An arginine on a strand of the chemotaxis protein CheW marked the site studied here, together with a second arginine and a patch of valines and isoleucines. The starting design was a helical minibinder of 75 residues. All structures, and every gain, loss or lack of change described here, were computed rather than measured.

Target sequence: MQEKDSKQLSGEMIQVVSFSLGNEEYGVEIAQVQEINRMVQITHVPRAPHFMEGVINLRGQLIPIIDLRARFGMPRVEHTKNTRIVVTEIGSKRVGMVVDAVSEVLRVPVEQVEEAPEMISGVETEYIRGVGKLGDRLIIMLDLQRVISASEKRELETLDAAAPEATAPEATAAP

Starting design: DRILNLFRPFIREEFRKYFGDFIGYPDGERVLRVKMMVKLDKFVKKHNLNEDEFQKGVIIIDEVLKEFVEAWRAQ

Predicted starting complex, target first:
């Protein structure tokens, strides 16, 4: 009952999909998320930008995959059973982002989202919408529309047009 | 198959809890679907289920979402 009332009147709450990269917890507004997928085989793209893993075939659609660890200057790690792909829409393109694990959907009051400190380890402040505080948890809020620059978006659009059609292993997701 | 018999009741109960909170807002169906996929992922991990079983759960999510939306529109 109380949760229902909060949602009905909570124009000041945002819903966040939380995920981990390394030892830190990040979040993105759920409105920016198209779907969550388990890892599938990524097809390497020759001469791809260093922040890019390659492409996947998701139900017949080729999706470029961005390595957030590489974008944030973090060491690469092997994928595990917990590794997930967060699919978002940037401009008119679907883009997948690899994260270490997806945790949950959280509600964060907007007044608990504070400006990020100018120096957050390994992450440029322009990618950061703010820092959400939920009890003892600090959630680094990202704006996925800022993670990829305008020139990089054009680069991805060019690469997407040249990506091999139907040569990427198809994800065996349900229709 | 015993674990899969838990999917449908689990998913229906989660929709019962949250459907009214999302329907009627812009992108509410998509947002609810993402929320349910995250919950399904936790359920699959908890029960050590495989990728095929996760995909079956996604199908059930889409079926149940359609049922709830159709019932809501019929009001």
């Amino acid at each position: 009952m109380q949760e229902k009332d909060s949602k009905q009147l909570s124009g000041e709450m945002i819903q966040v999909v939380s995920f981990s990269l390394g030892n830190e917890e990040y979040g993105v507004e759920i409105a920016q998320v198209q779907e969550i997928n388990r890892m599938v085989q990524i097809t390497h793209v020759p001469r791809a930008p260093h922040f890019m893993e390659g492409v996947i075939n998701l139900r017949g659609q080729l999706i470029p995959i961005i390595d957030l660890r590489a974008r944030f200057g973090m060491p690469r790690v092997e994928h595990t059973k917990n590794t997930r792909i967060v699919v978002t829409e940037i401009g008119s393109k679907r883009v997948g982002m690899v994260v270490d694990a997806v945790s949950e959907v959280l509600r964060v009051p907007v007044e608990q989202v504070e400006e990020a400190p100018e120096m957050i380890s390994g992450v440029e402040t322009e990618y950061i919408r703010g820092v959400g505080k939920l009890g003892d948890r600090l959630i680094i809020m990202l704006d996925l529309q800022r993670v990829i620059s305008a020139s990089e978006k054009r680069e991805l659009e060019t690469l997407d047009a040249a990506a091999p059609e139907a040569t990427a292993p198809e994800a065996t997701a349900a229709p | 198959d015993r674990i899969l018999n838990l999917f449908r009741p689990f998913i229906r109960e989660e929709f019962r809890k949250y459907f009214g909170d999302f329907i009627g807002y812009p992108d509410g169906e998509r947002v609810l679907r993402v929320k349910m996929m995250v919950k399904l992922d936790k359920f699959v991990k908890k029960h050590n289920l495989n990728e095929d079983e996760f995909q079956k759960g996604v199908i059930i999510i889409d079926e149940v979402l359609k049922e709830f939306v159709e019932a809501w529109r019929a009001q």

The binder's second helix lay across target I30, V33, V102 and V105, and its third helix faced target R38. Each variant was made from the working design, the best so far, and compared with it.

The first variant, K35I, replaced a lysine in the second helix that packed against target V105. It ranked far lower, and no reliable bound arrangement emerged. A short, branched, nonpolar side chain may have lacked the reach or the polar tip this position required.

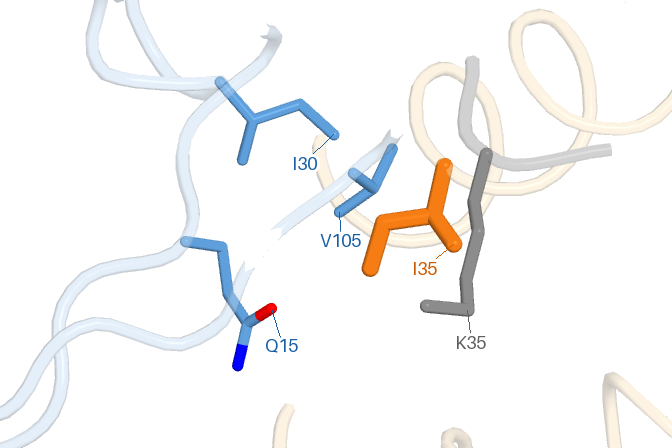
K35I near target Q15, I30 and V105, with the old side chain in gray, the new one in orange and target residues in blue. Throughout, dashed lines are the polar contacts of just the one model drawn; the text counts only contacts that most of the models share.

M37R changed a methionine on the same helix that rested against target E35. It was predicted to diminish binding sharply. Although arginine could in principle have paired with that glutamate, the complex could not be modelled with confidence, so methionine's uncharged packing may have mattered more.

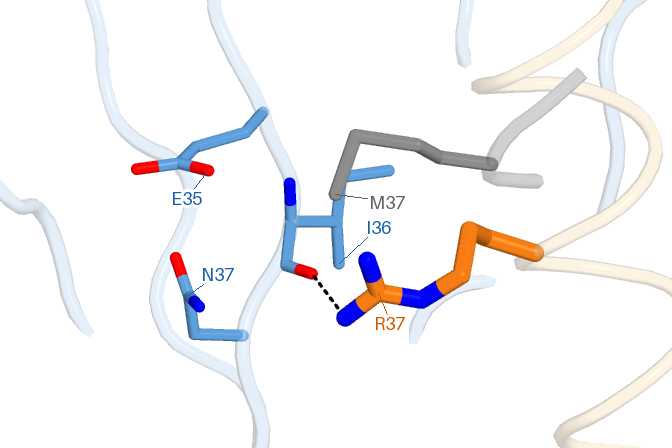
M37R beside target E35, I36 and N37.

F22H and K42R were introduced together. Binder F22, in the first helix, packed on target Q15, while K42, in the second, only grazed target S103 and E104. The variant ranked far higher and became the working design. H22 made little contact with Q15, R42 remained marginal, and binder D41 lost its salt bridge to target R38. These contacts did not explain the gain.

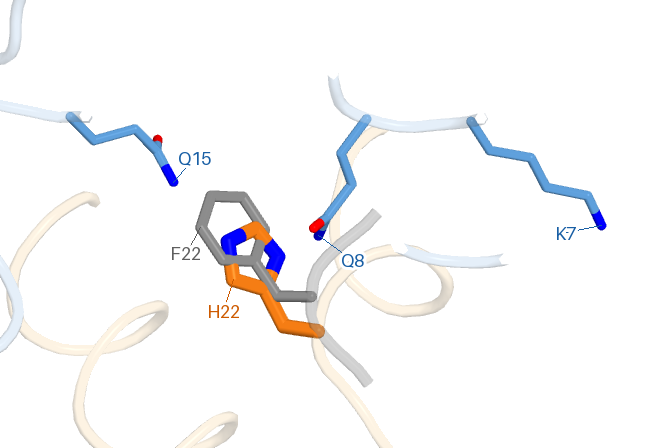
F22H near target K7, Q8 and Q15.

The next variant combined D21E, at a first-helix position without steady target contact, and R30Y. Binder R30, in the second helix, hydrogen-bonded to the backbone of target A31 and V33 and packed on Q34. The pair ranked much lower, leaving the binder's placement uncertain. Tyrosine probably could not reproduce arginine's backbone bonds, although D21E may have contributed.

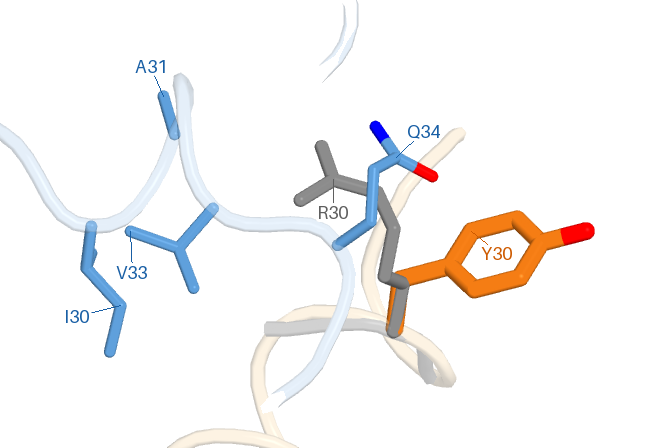
R30Y, overlaid on the earlier design's pose, with target I30, A31, V33 and Q34.

E51F altered a third-helix glutamate that packed on target R38 and formed a salt bridge with target R84. A large drop in binding was predicted. The phenylalanine contacted target R38, V40 and A171, but the salt bridge was gone and binder K45 now lay near the like-charged R84. Extra packing apparently could not compensate for the missing acid.

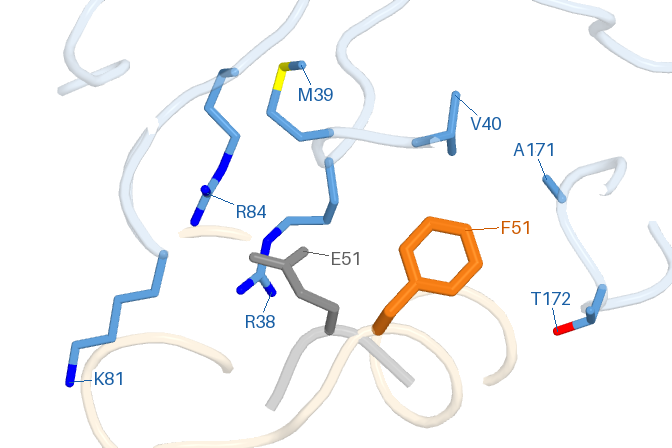
E51F among target R38, V40, R84 and A171.

R42E was paired with D52N. Binder R42 brushed target S103 and E104, and D52, in the third helix, brushed target A173. This variant ranked lower. E42 stayed in loose contact with the same residues, and N52 had no steady partner. Placing an acid near target E104, or removing one from the helix facing R38, could have been responsible.

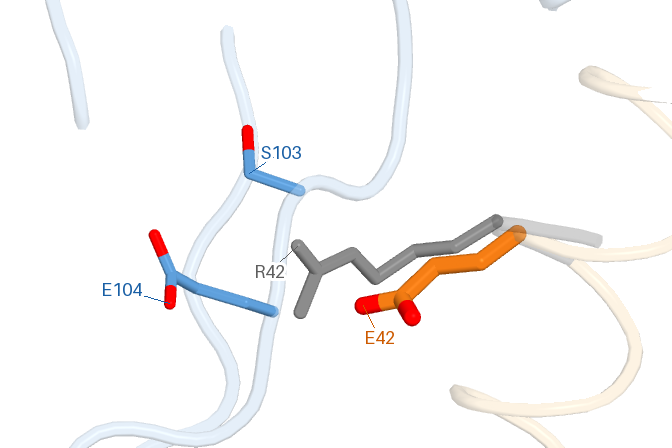
R42E next to target S103 and E104.

K35E reversed the charge of a lysine that, in the working design, hydrogen-bonded to target Q15, packed on I30 and V105, and lay near the positive R107. The ranking was essentially unchanged, and the substitution was not kept. The glutamate retained the Q15 bond and V105 packing, gave up I30 and formed a salt bridge with R107. Unlike isoleucine, both charged residues offered a flexible stem and a polar tip, which may explain why either served.

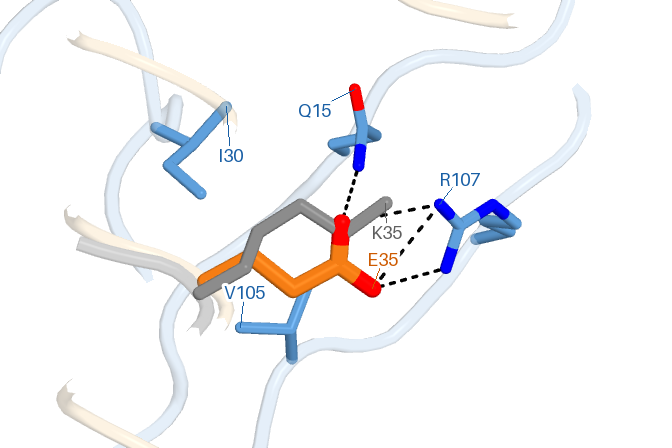
K35E with target Q15, I30, V105 and R107.

Y25N and K35Q changed a loop tyrosine that lightly touched target D5 and the same lysine bonded to target Q15. Together they were predicted to diminish binding greatly. The binder shifted, and neither new residue held a steady contact. Either the loop needed its tyrosine or position 35 needed a charge as well as polarity; the variant did not distinguish these possibilities.

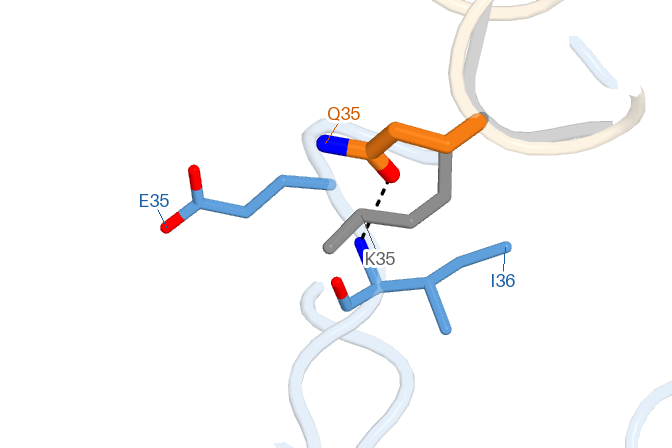
K35Q near target E35 and I36, with the old binder overlaid on the new pose.

E51Q substituted an amide for the carboxylate that lay against target R38 and paired with R84. It ranked far below the working design. The glutamine still packed on R38 but formed no salt bridge, and binder M37 lost contact with target I36. Because the shape had hardly changed, the missing charge was the likely cause.

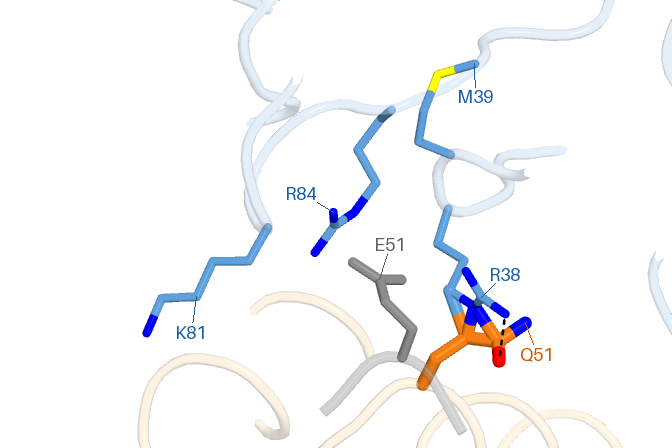
E51Q near target R38, K81 and R84.

F54Y added a hydroxyl to a third-helix ring that packed on target N37 and R38. It was predicted to boost binding and was carried forward. The tyrosine packed on target R38 and R84. Elsewhere, binder E51 formed a salt bridge with R38, R42 packed on target E104, and the L49 backbone hydrogen-bonded to target K81, while M37 lost contact with target E35. A more polar ring plausibly suited the space beside the arginines.

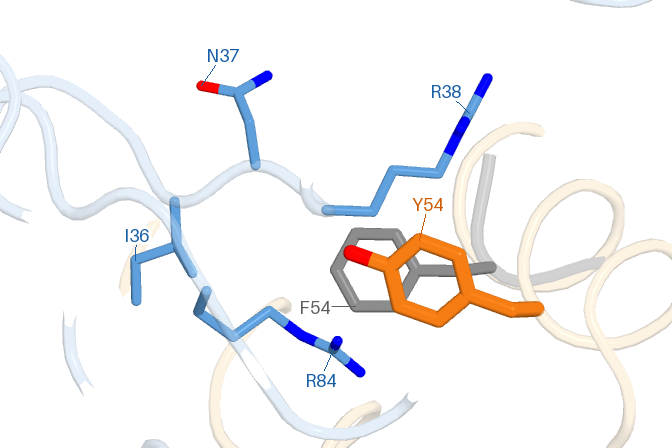
F54Y with target N37, R38 and R84.

E51K reversed the charge of the glutamate now packed against and paired with target R38. The variant ranked much lower. The lysine still lay on R38, bringing like charges together, and binder Y54 lost its packing on target R84. As with phenylalanine and glutamine, the result pointed to a need for negative charge.

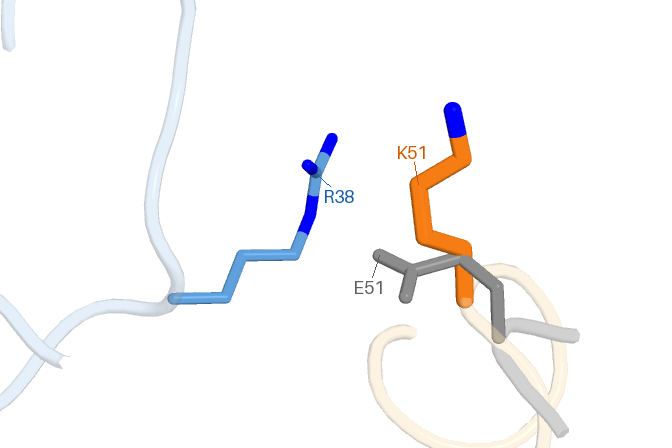
E51K beside target R38.

V31M and V38L enlarged two second-helix valines: V31 touched target I30, and V38 sat against target V102, E104 and V105. The combination was predicted to diminish binding substantially. M31 added contact with target A31, and L38 exchanged V105 for I36. Binder D41 lost its packing on target R84, and the hydrogen bonds from K45 to the target V102 backbone and from N48 to target K81 disappeared. The added bulk may have disturbed the seating of the helix.

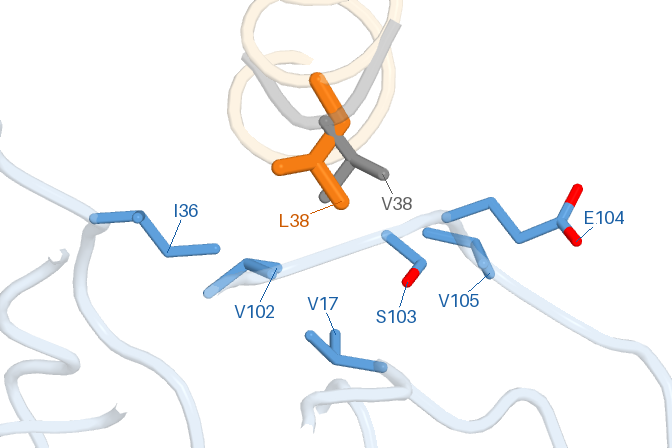
V38L among target I36, V102, E104 and V105.

V38M changed only the valine against target V102, E104 and V105. It too ranked far lower. The methionine kept those contacts and reached target V17 and I36, but binder D41 lost its packing on R84, and N48 and L49 lost their bonds to K81. Binder R33 gained a salt bridge with target E35 yet approached the like-charged R59, as K45 did R84. A larger side chain here seemed to cost contacts farther along the binder.

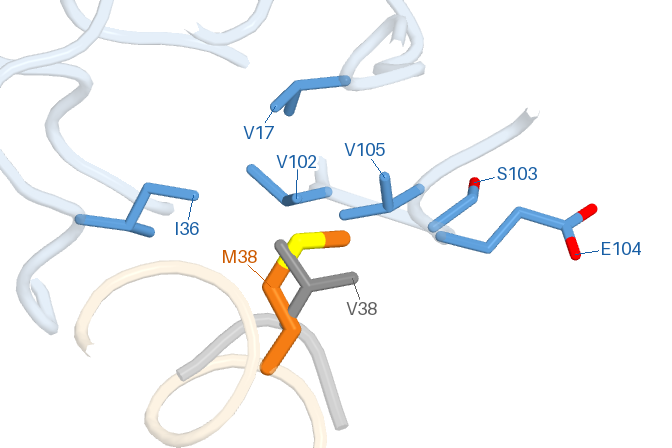
V38M among target V17, I36, V102, E104 and V105.

D21E was next combined with R30L. Binder D21 by then formed a salt bridge with target K4, and R30 still bonded to the backbone of target A31 and V33. The variant fell far lower in rank, with no dependable model of the complex. Leucine's side chain could donate no hydrogen bonds, a plausible cause, but D21E was again a confounding factor.

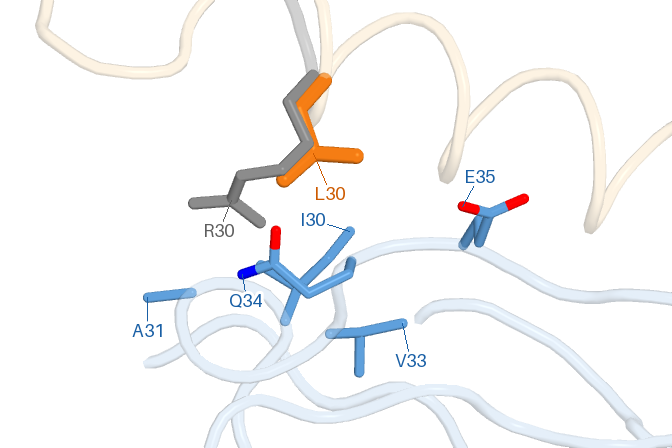
R30L, overlaid on the earlier design's pose, with target A31, V33 and Q34.

R42K restored the original lysine in place of an arginine that now packed on target E104 and formed a salt bridge with it. Predicted binding stayed about level, and R42 was retained. The lysine only skimmed target S103 and E104, so that bridge appeared dispensable. This suggested that F22H had supplied most of the earlier joint gain, although the background now included Y54.

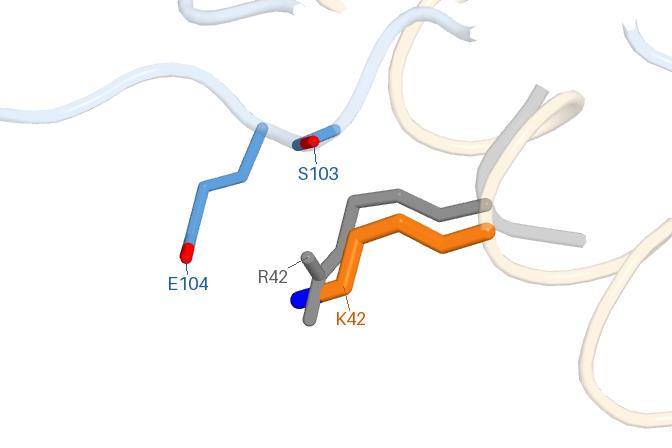
R42K next to target S103 and E104.

Q55D replaced a third-helix glutamine that made glancing contact with target R38 and A174. It ranked higher and became the working design. The aspartate packed on R38 and formed a salt bridge with it, while binder K45 gained packing on target N82. Another acid beside this arginine probably improved the charge match.

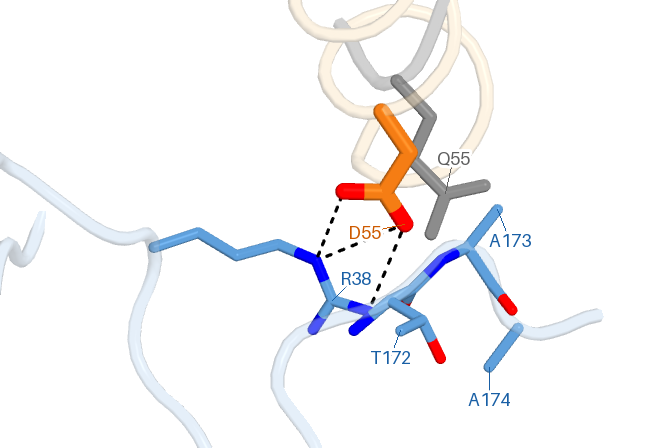
Q55D with target R38, A173 and A174.

R30Y was then tested with D41Q. Binder R30 held the backbone of target A31 and V33, and D41, in the second helix, packed on target R84 and paired with its charge. Predicted binding diminished steeply, and no trustworthy placement was found. Either loss could have contributed. Every variant lacking R30 had behaved this way, which implicated the arginine, though it was never replaced alone.

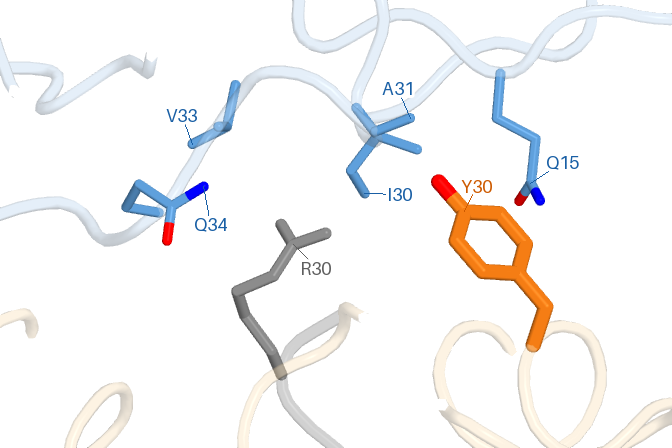
R30Y, overlaid on the earlier design's pose, with target I30, A31, V33 and Q34.

The best design overall carried F22H, K42R, F54Y and Q55D. It ranked far higher than the starting design, and its interface was predicted with confidence.

Final design: DRILNLFRPFIREEFRKYFGDHIGYPDGERVLRVKMMVKLDRFVKKHNLNEDEYDKGVIIIDEVLKEFVEAWRAQ

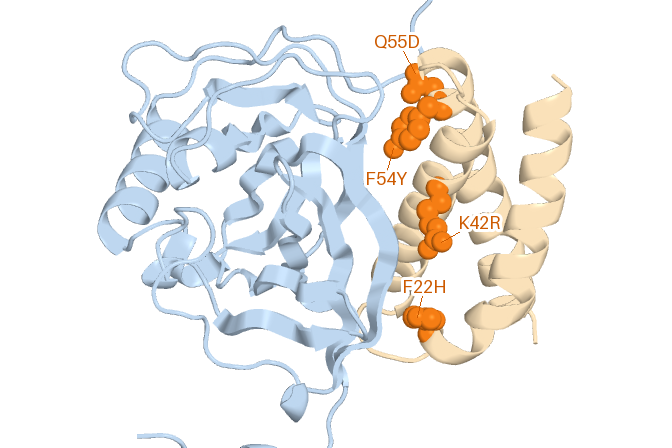
The final complex, with the target in pale blue, the binder in pale orange and side chains that differ from the start as orange spheres.

The predictions favored a binder that met target R38 and R84 with acids and a polar aromatic ring. Glutamate at position 51 and aspartate at 55 paired with R38, aspartate at 41 paired with R84, and tyrosine at 54 packed against both. Along the second helix, they favored valine at 38 against target V102 and V105 and methionine at 37 against I36, with the valines at 31 and 34 covering I30. Arginine at 30, bonded to the target backbone, appeared important on less direct evidence. Position 35 accepted lysine or glutamate, position 42 accepted lysine or arginine, and histidine seemed preferable to phenylalanine at 22 for reasons that remained unclear. The changes to avoid, by these predictions, were removing the negative charge at 51, enlarging 38, placing isoleucine at 35 or arginine at 37, and probably giving up the arginine at 30.